The target is an HPt domain-containing protein from Paracoccaceae.

Target sequence: MIRQPFNDISPDEADADLSQALGLAQAMFVELIVERIMAFEAYRKLASLSDQPQLEMAKIADIAHKISGVGATLGFGKAGALAAELDRAISDNPARLANPDYLKQVVDPRLEALLDELESLLDA

Starting nanobody, numbered sequentially along the chain: QVQLQESGGGLVQPGGSLRLSCAASGDVDSIVGMGWYRQSPGKQRELVATITSRGRAFHVYSVKGRFTISRENAKNAWYLQMNSLKPEDTGVYYCHARSVSGERSWGQGTQVTVSS

Modelled complex:
């Protein structure tokens, strides 16, 4: 029994395995971030062309919901919090999604803030 | 529909450079994201670099500092400048576009071979 999480493998082997696993998970999350940024931009563009943007907004909310669920776990807690705010702005206010002023003044700034954070996580 | 055509691949020695080009035609106004993927022998196709509709470039760790994605919106084109090439960069390089509908378009691929 080794003293720290402290299991049957040696501390050096546990540290190397954990570090490699965390690196792979972050790389996978970063690639997912790029995919999500592109999806946000696509649905926002589609919503701007639509008489019924509620469908596109629901897709944006779904993406944001998934980000909020994993962001804190992988060290991206700010992105997770911003995603939760965006999700609530859409999901808790379905009747207001038909109002262009609500989309412009409430939804879009939250999406822009999330996009800014996601892009800052990308390695330029 | 969007059609993509790559050019610029070839044979180069380690440490050399190549510049890949991708020209888009068809429904180019629908493109919201663009990038480059590669497929090495015996491996799955993997992302190399992408550029977002807001202009932020992303490069995977293995090519960061050596490869640079850029775009030229007036020509509906994007590029991959590849410097300090290594044998492990050998593979077929595909340009890639994502449309507003979610559809992904791919070029036919251009071979890059880095050998001494």
């Amino acid at each position: 029994m080794i003293r720290q999480p402290f299991n049957d493998i040696s501390p050096d082997e546990a540290d190397a395995d954990l570090s490699q696993a965390l690196g792979l998970a972050q790389a996978m999350f970063v690639e997912l971030i790029v995919e999500r940024i592109m999806a946000f931009e696509a649905y926002r563009k589609l919503a701007s062309l639509s008489d019924q943007p509620q469908l596109e907004m629901a897709k944006i909310a779904d993406i944001a919901h998934k980000i909020s669920g994993v962001g804190a776990t992988l060290g991206f807690g700010k992105a997770g919090a911003l995603a939760a705010e965006l999700d609530r702005a859409i999901s808790d206010n379905p009747a207001r999604l038909a109002n262009p002023d609500y989309l412009k003044q409430v939804v879009d700034p939250r999406l822009e803030a999330l996009l800014d954070e996601l892009e800052s996580l990308l390695d330029a | 529909q969007v059609q993509l055509q790559e050019s610029g691949g070839g044979l180069v020695q380690p440490g050399g450079s190549l510049r890949l080009s991708c020209a888009a035609s068809g429904d180019v106004d629908s493109i919201v994201g663009m990038g480059w993927y590669r497929q090495s022998p015996g491996k799955q196709r993997e992302l190399v670099a992408t550029i977002t509709s807001r202009g932020r470039a992303f490069h995977v760790y293995s090519v960061k500092g050596r490869f640079t994605i850029s775009r030229e919106n007036a020509k509906n084109a994007w590029y991959l400048q590849m410097n300090s090439l290594k044998p492990e960069d050998t593979g077929v390089y595909y340009c890639h576009a994502r449309s507003v509908s979610g559809e992904r378009s791919w070029g036919q691929g251009t071979q890059v071979t880095v050998s001494s």

Nothing here was tested at the bench: all structures and effects on binding are a model's predictions.

## Variant 1

M34→I in the binder's CDR1 performed on par with the starting design in silico and was not kept. Methionine and isoleucine each only grazed target M38, so this position apparently had little to give or lose.

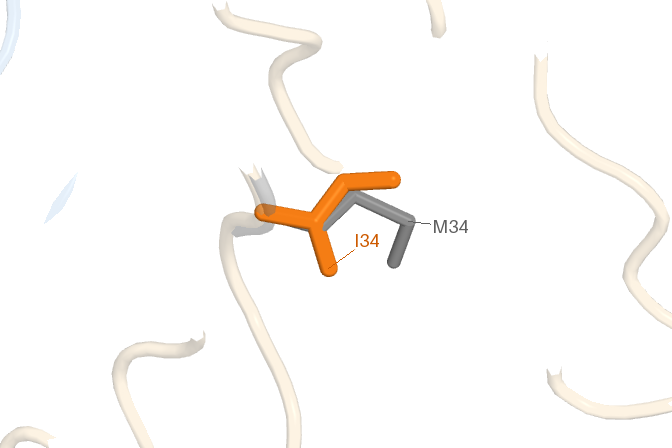
M34→I with the old binder overlaid on the new pose, old side chain gray and new orange; target residues, blue in close-ups, are too distant to be drawn here. These views use one predicted model apiece and draw its polar contacts as dashes; some don't hold up in repeat predictions, and the text doesn't count them.

## Variant 2

G33→D/R98→V underperformed badly in silico and was dropped. Binder G33 in CDR1 had sat at the edge of target M38, while R98 in CDR3 had rested against target M38 and A39. No reliable pose emerged, so neither substitution could be singled out.

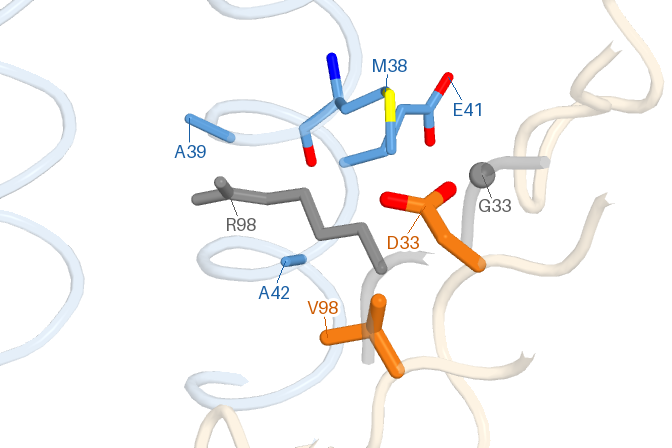
G33→D/R98→V with target M38, A39, E41 and A42.

## Variant 3

D29→Y/F58→L was expected to neither help nor hurt, and the starting design stayed. Binder position 29 in CDR1 held target K45 through a backbone hydrogen bond, which tyrosine preserved. In CDR2, F58 had covered target V30, V34 and L122, whereas leucine reached only L122. Binder K64 gained a hydrogen bond to that residue's backbone.

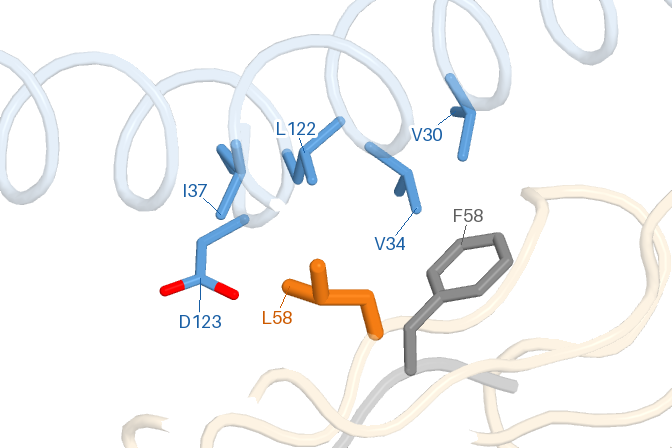
F58→L with target V30, V34, I37, L122 and D123.

## Variant 4

F58→I outperformed the starting design in silico and became the working design. Isoleucine gave up target V30 but kept V34 and L122, and binder K64 again bonded to the L122 backbone. Since leucine had lost V34, a compact, beta-branched side chain may fit this hydrophobic patch particularly well.

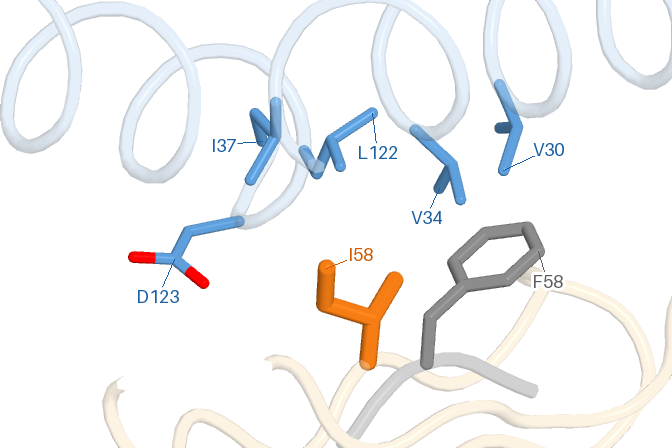
F58→I with target V30, V34, I37, L122 and D123.

## Variant 5

G33→F was expected to hurt binding and was discarded. Where glycine had hardly met target M38, the ring lay against V34 and M38. Binder V32 gained target K45, but binder T50 lost M38. The ring may have crowded a surface that was already served.

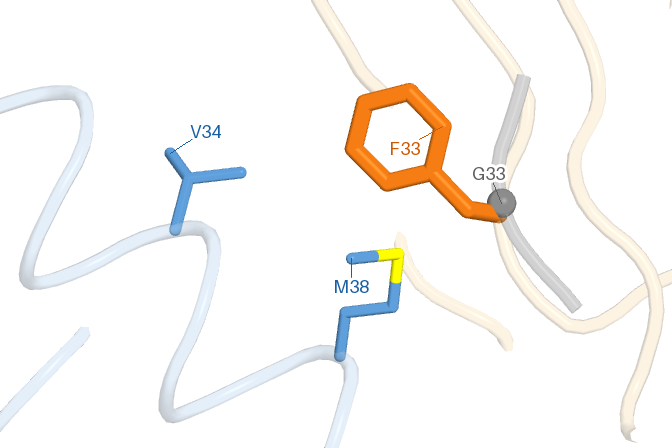
G33→F with target V34 and M38.

## Variant 6

R98→Y/S99→L in CDR3 outperformed the working design in silico and was carried forward. Tyrosine gave up arginine's salt bridge to target E35, kept M38 and added V34, while binder T52 also gained M38. An aromatic ring plausibly suited this nonpolar stretch of helix. Position 99 had no lasting target contact before or after, but its share of the gain was not isolated.

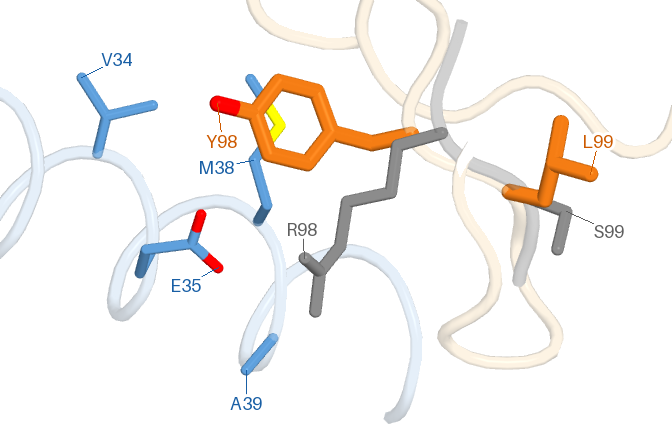
R98→Y/S99→L with target V34, E35, M38 and A39.

## Variant 7

D29→S/M34→L came out level with the working design in silico and was set aside. Serine maintained the backbone hydrogen bond to target K45, suggesting that aspartate's charge was dispensable. Binder position 34 had no consistent target contact with either side chain.

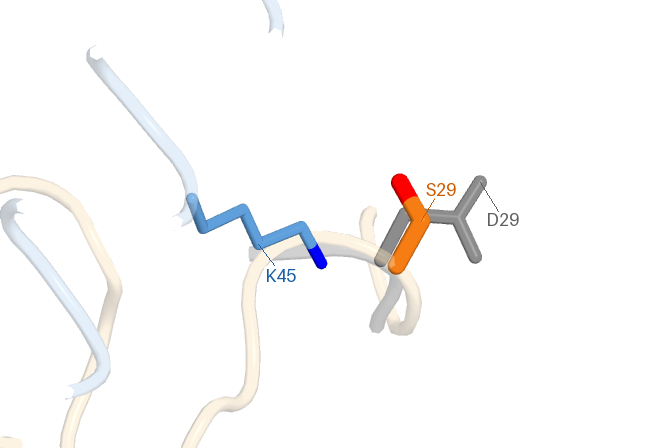
D29→S with target K45.

## Variant 8

For D29→Q/V100→I, no real change in binding was expected, and the working design stood. The backbone bond to target K45 survived again. Binder V100 in CDR3 had touched target A42, K45 and L46, and the similarly branched isoleucine retained K45 and L46.

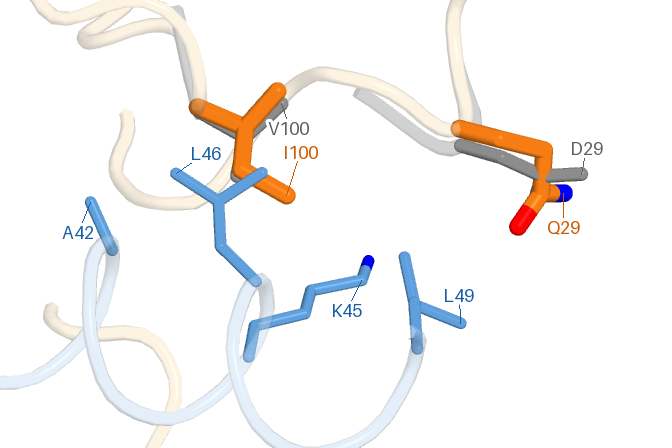
D29→Q/V100→I with target A42, K45, L46 and L49.

## Variant 9

I51→V/T52→P in CDR2 underperformed in silico and was not retained. Position 51 still only brushed target M38, and proline met target I37 and M38 as threonine had. The losses lay elsewhere: binder S53's backbone bond to target E41, L47's contact with target E31, and I58's with target V34. Binder V32 gained target E41. Proline may have distorted the loop, though it was not tried alone.

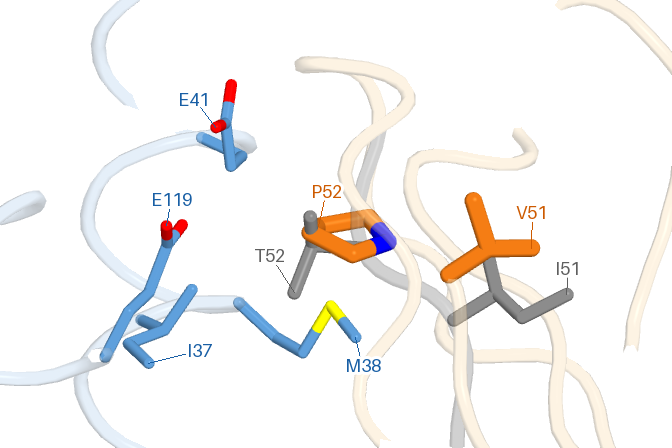
I51→V/T52→P with target I37, M38, E41 and E119.

## Variant 10

S53→A/S101→G was expected to help binding, and it became the new working design. In CDR2, alanine traded serine's hydrogen bonds to target E41 for simple packing. In CDR3, where S101 had made no stable contact, glycine formed a backbone-to-backbone hydrogen bond with target A42, perhaps thanks to its flexibility.

Binder V100 lost target A42, but V32 gained target E41 and K45, and binder R54 was no longer close to the like-charged target R44. Either substitution, or both, could have supplied the benefit.

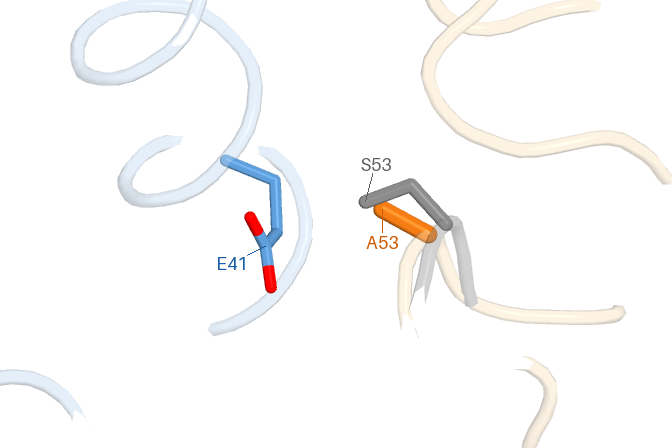
S53→A with target E41.

## Variant 11

R104→H in CDR3 made no appreciable difference in silico and was left out. Arginine and histidine both just skimmed target E35, so the positive charge seemed to contribute little there.

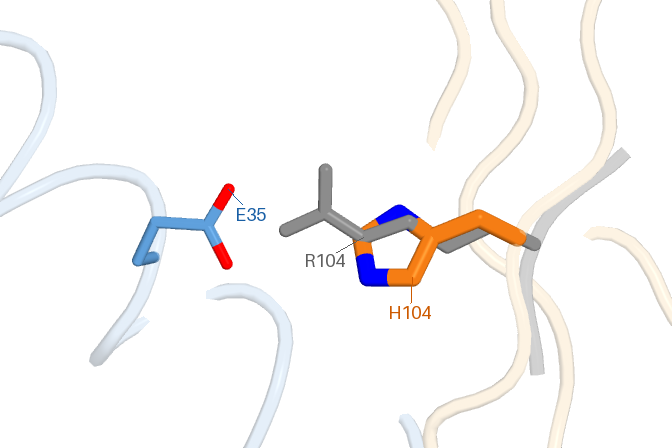
R104→H with target E35.

## Variant 12

With I58→S/Y98→F, the binder underperformed the working design in silico, so neither was kept. Serine still touched target L122 but lost V34, while phenylalanine retained tyrosine's contact with target M38. Binder L47 also lost target V34, and T50 lost M38. Thinner hydrophobic coverage from the small, polar serine was a likely cause, although the missing tyrosine hydroxyl could have mattered too.

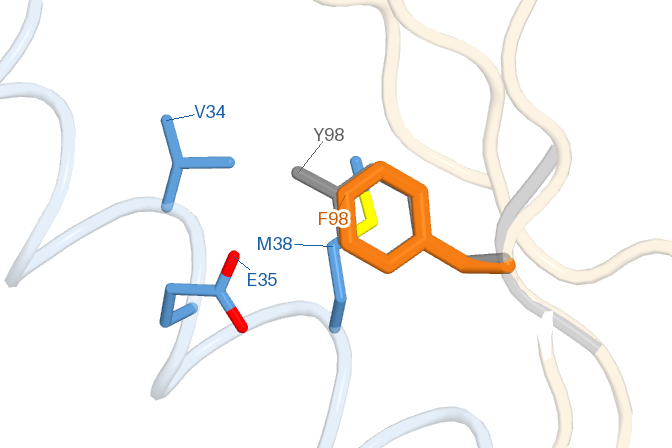
Y98→F with target V34, E35 and M38.

## Variant 13

G33→N/R54→T was expected to hurt binding severely and was rejected. Binder R54 in CDR2 had formed salt bridges with target E112, D116 and E119, and had both packed against L115 and hydrogen-bonded to its backbone. The short, neutral threonine lost all of this and bonded to target E41 instead.

Asparagine at 33 gained packing and a hydrogen bond to the backbone of target M38. However, the pose shifted, and binder L47, T50 and T52 lost target E31, V34 and I37, respectively. The new hydrogen bonds apparently could not compensate.

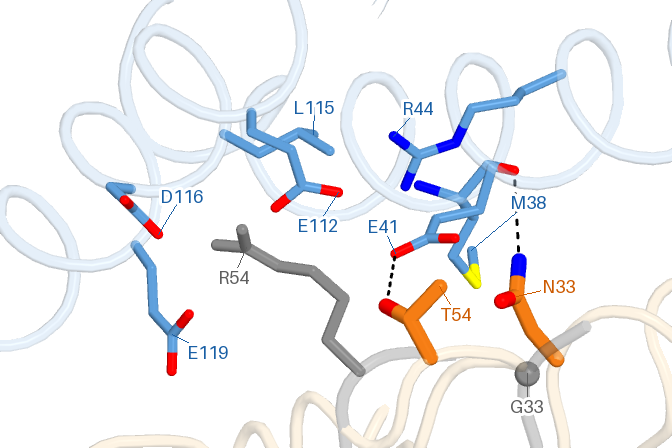
G33→N/R54→T with target M38, E41, R44, E112, L115, D116 and E119.

## Variant 14

In silico, R54→Y/G101→Y underperformed by a wide margin and went no further. Tyrosine at 54 lay against target E41, abandoning the acidic cluster and L115. Tyrosine at 101 touched target L46 but lost the backbone bond to A42. Binder R56 picked up a salt bridge to target E112, seemingly too little to replace those interactions.

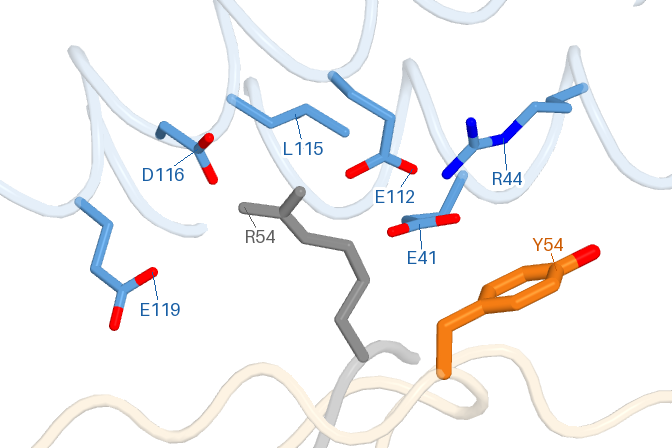
R54→Y with target E41, R44, E112, L115, D116 and E119.

## Variant 15

G33→K/G101→N also underperformed heavily in silico and was abandoned. The binder's glycines had sat beside target M38 and bonded to target A42, respectively. With no trustworthy pose, contacts could not explain the result, though both sites may have had little room for a side chain.

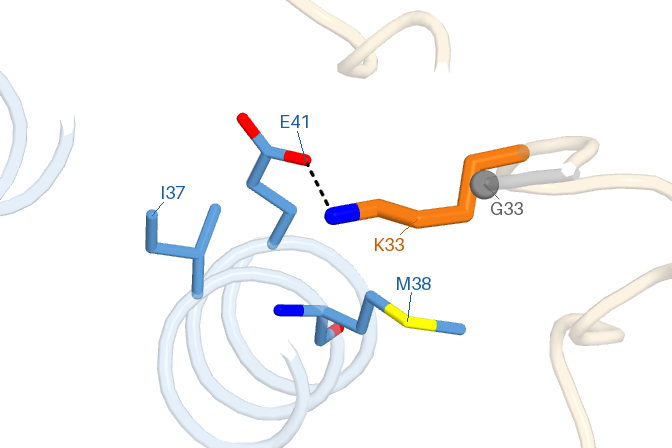
G33→K with target I37, M38 and E41.

## Variant 16

T50→M/R54→K in CDR2 was expected to hurt substantially, leaving the working design in place. Methionine kept threonine's contact with target V34 but lost M38. Lysine preserved the salt bridges to target E112 and D116, yet lost E119 and the interactions with L115. Arginine's broad guanidinium group may span this site better than a single amine, but the change at 50 could share the blame.

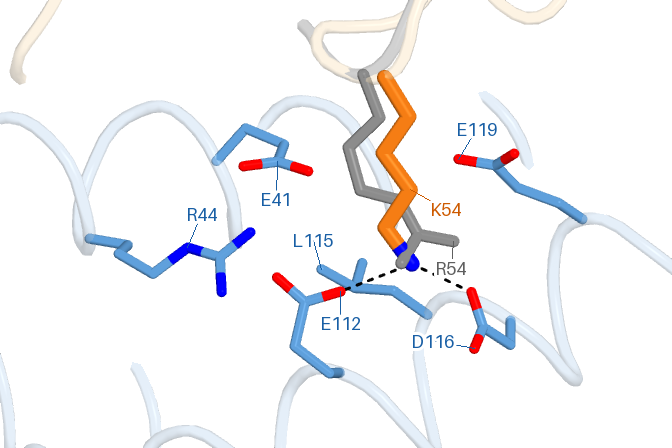
R54→K with target E41, R44, E112, L115, D116 and E119.

## Variant 17

R56→V/R104→N matched the working design in silico and was not adopted. Valine in CDR2 still leaned on target E119 but lost arginine's salt bridges to E119 and D123. Position 104 lost its marginal contact with target E35, and binder L47 gained a backbone hydrogen bond to target E31. The salt bridges from 56 therefore looked expendable.

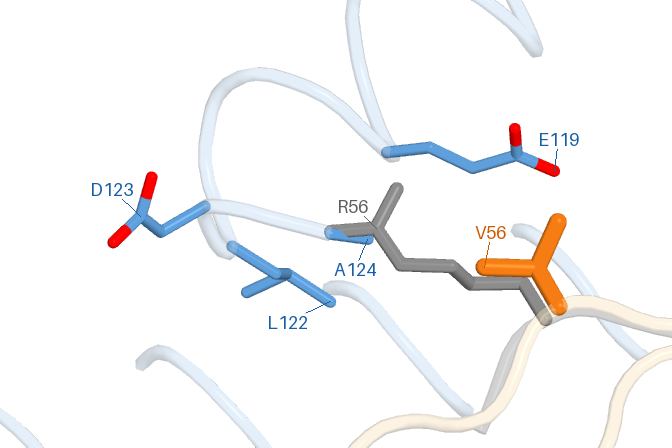
R56→V with target E119, L122, D123 and A124.

## Final design and what the predictions favor

The best design was variant 10, carrying S53→A/F58→I/R98→Y/S99→L/S101→G. It far outperformed the starting nanobody in silico, with a confidently predicted interface.

Final sequence: QVQLQESGGGLVQPGGSLRLSCAASGDVDSIVGMGWYRQSPGKQRELVATITARGRAIHVYSVKGRFTISRENAKNAWYLQMNSLKPEDTGVYYCHAYLVGGERSWGQGTQVTVSS

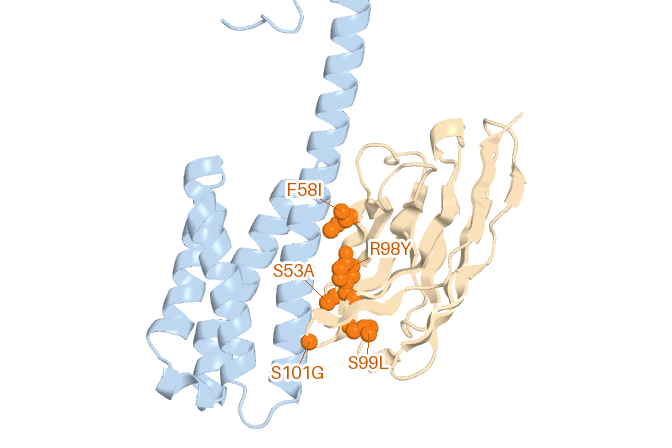
The final complex, target pale blue and binder pale orange, with side chains that differ from the start as orange spheres.

The predictions favored close, mostly nonpolar coverage of target V34, I37, M38 and L122. The binder supplied it with I58, Y98, the threonines at 50 and 52, and framework L47. Isoleucine at 58 was the only gain traced to a single substitution.

Toward target E41, A42, K45 and L46, the favored design used small residues, A53 and G101, alongside aliphatic V32 and V100. Binder position 29 worked through its backbone and tolerated varied side chains. Positions 34, 56 and 104 also appeared permissive.

At the target's acidic cluster of E112, D116 and E119, the predictions favored arginine at binder 54. Every variant replacing it fared far worse, even with lysine, although each carried a second substitution. They also argued against replacing G33, and more tentatively against proline at 52, a small polar residue at 58, or larger side chains at 101.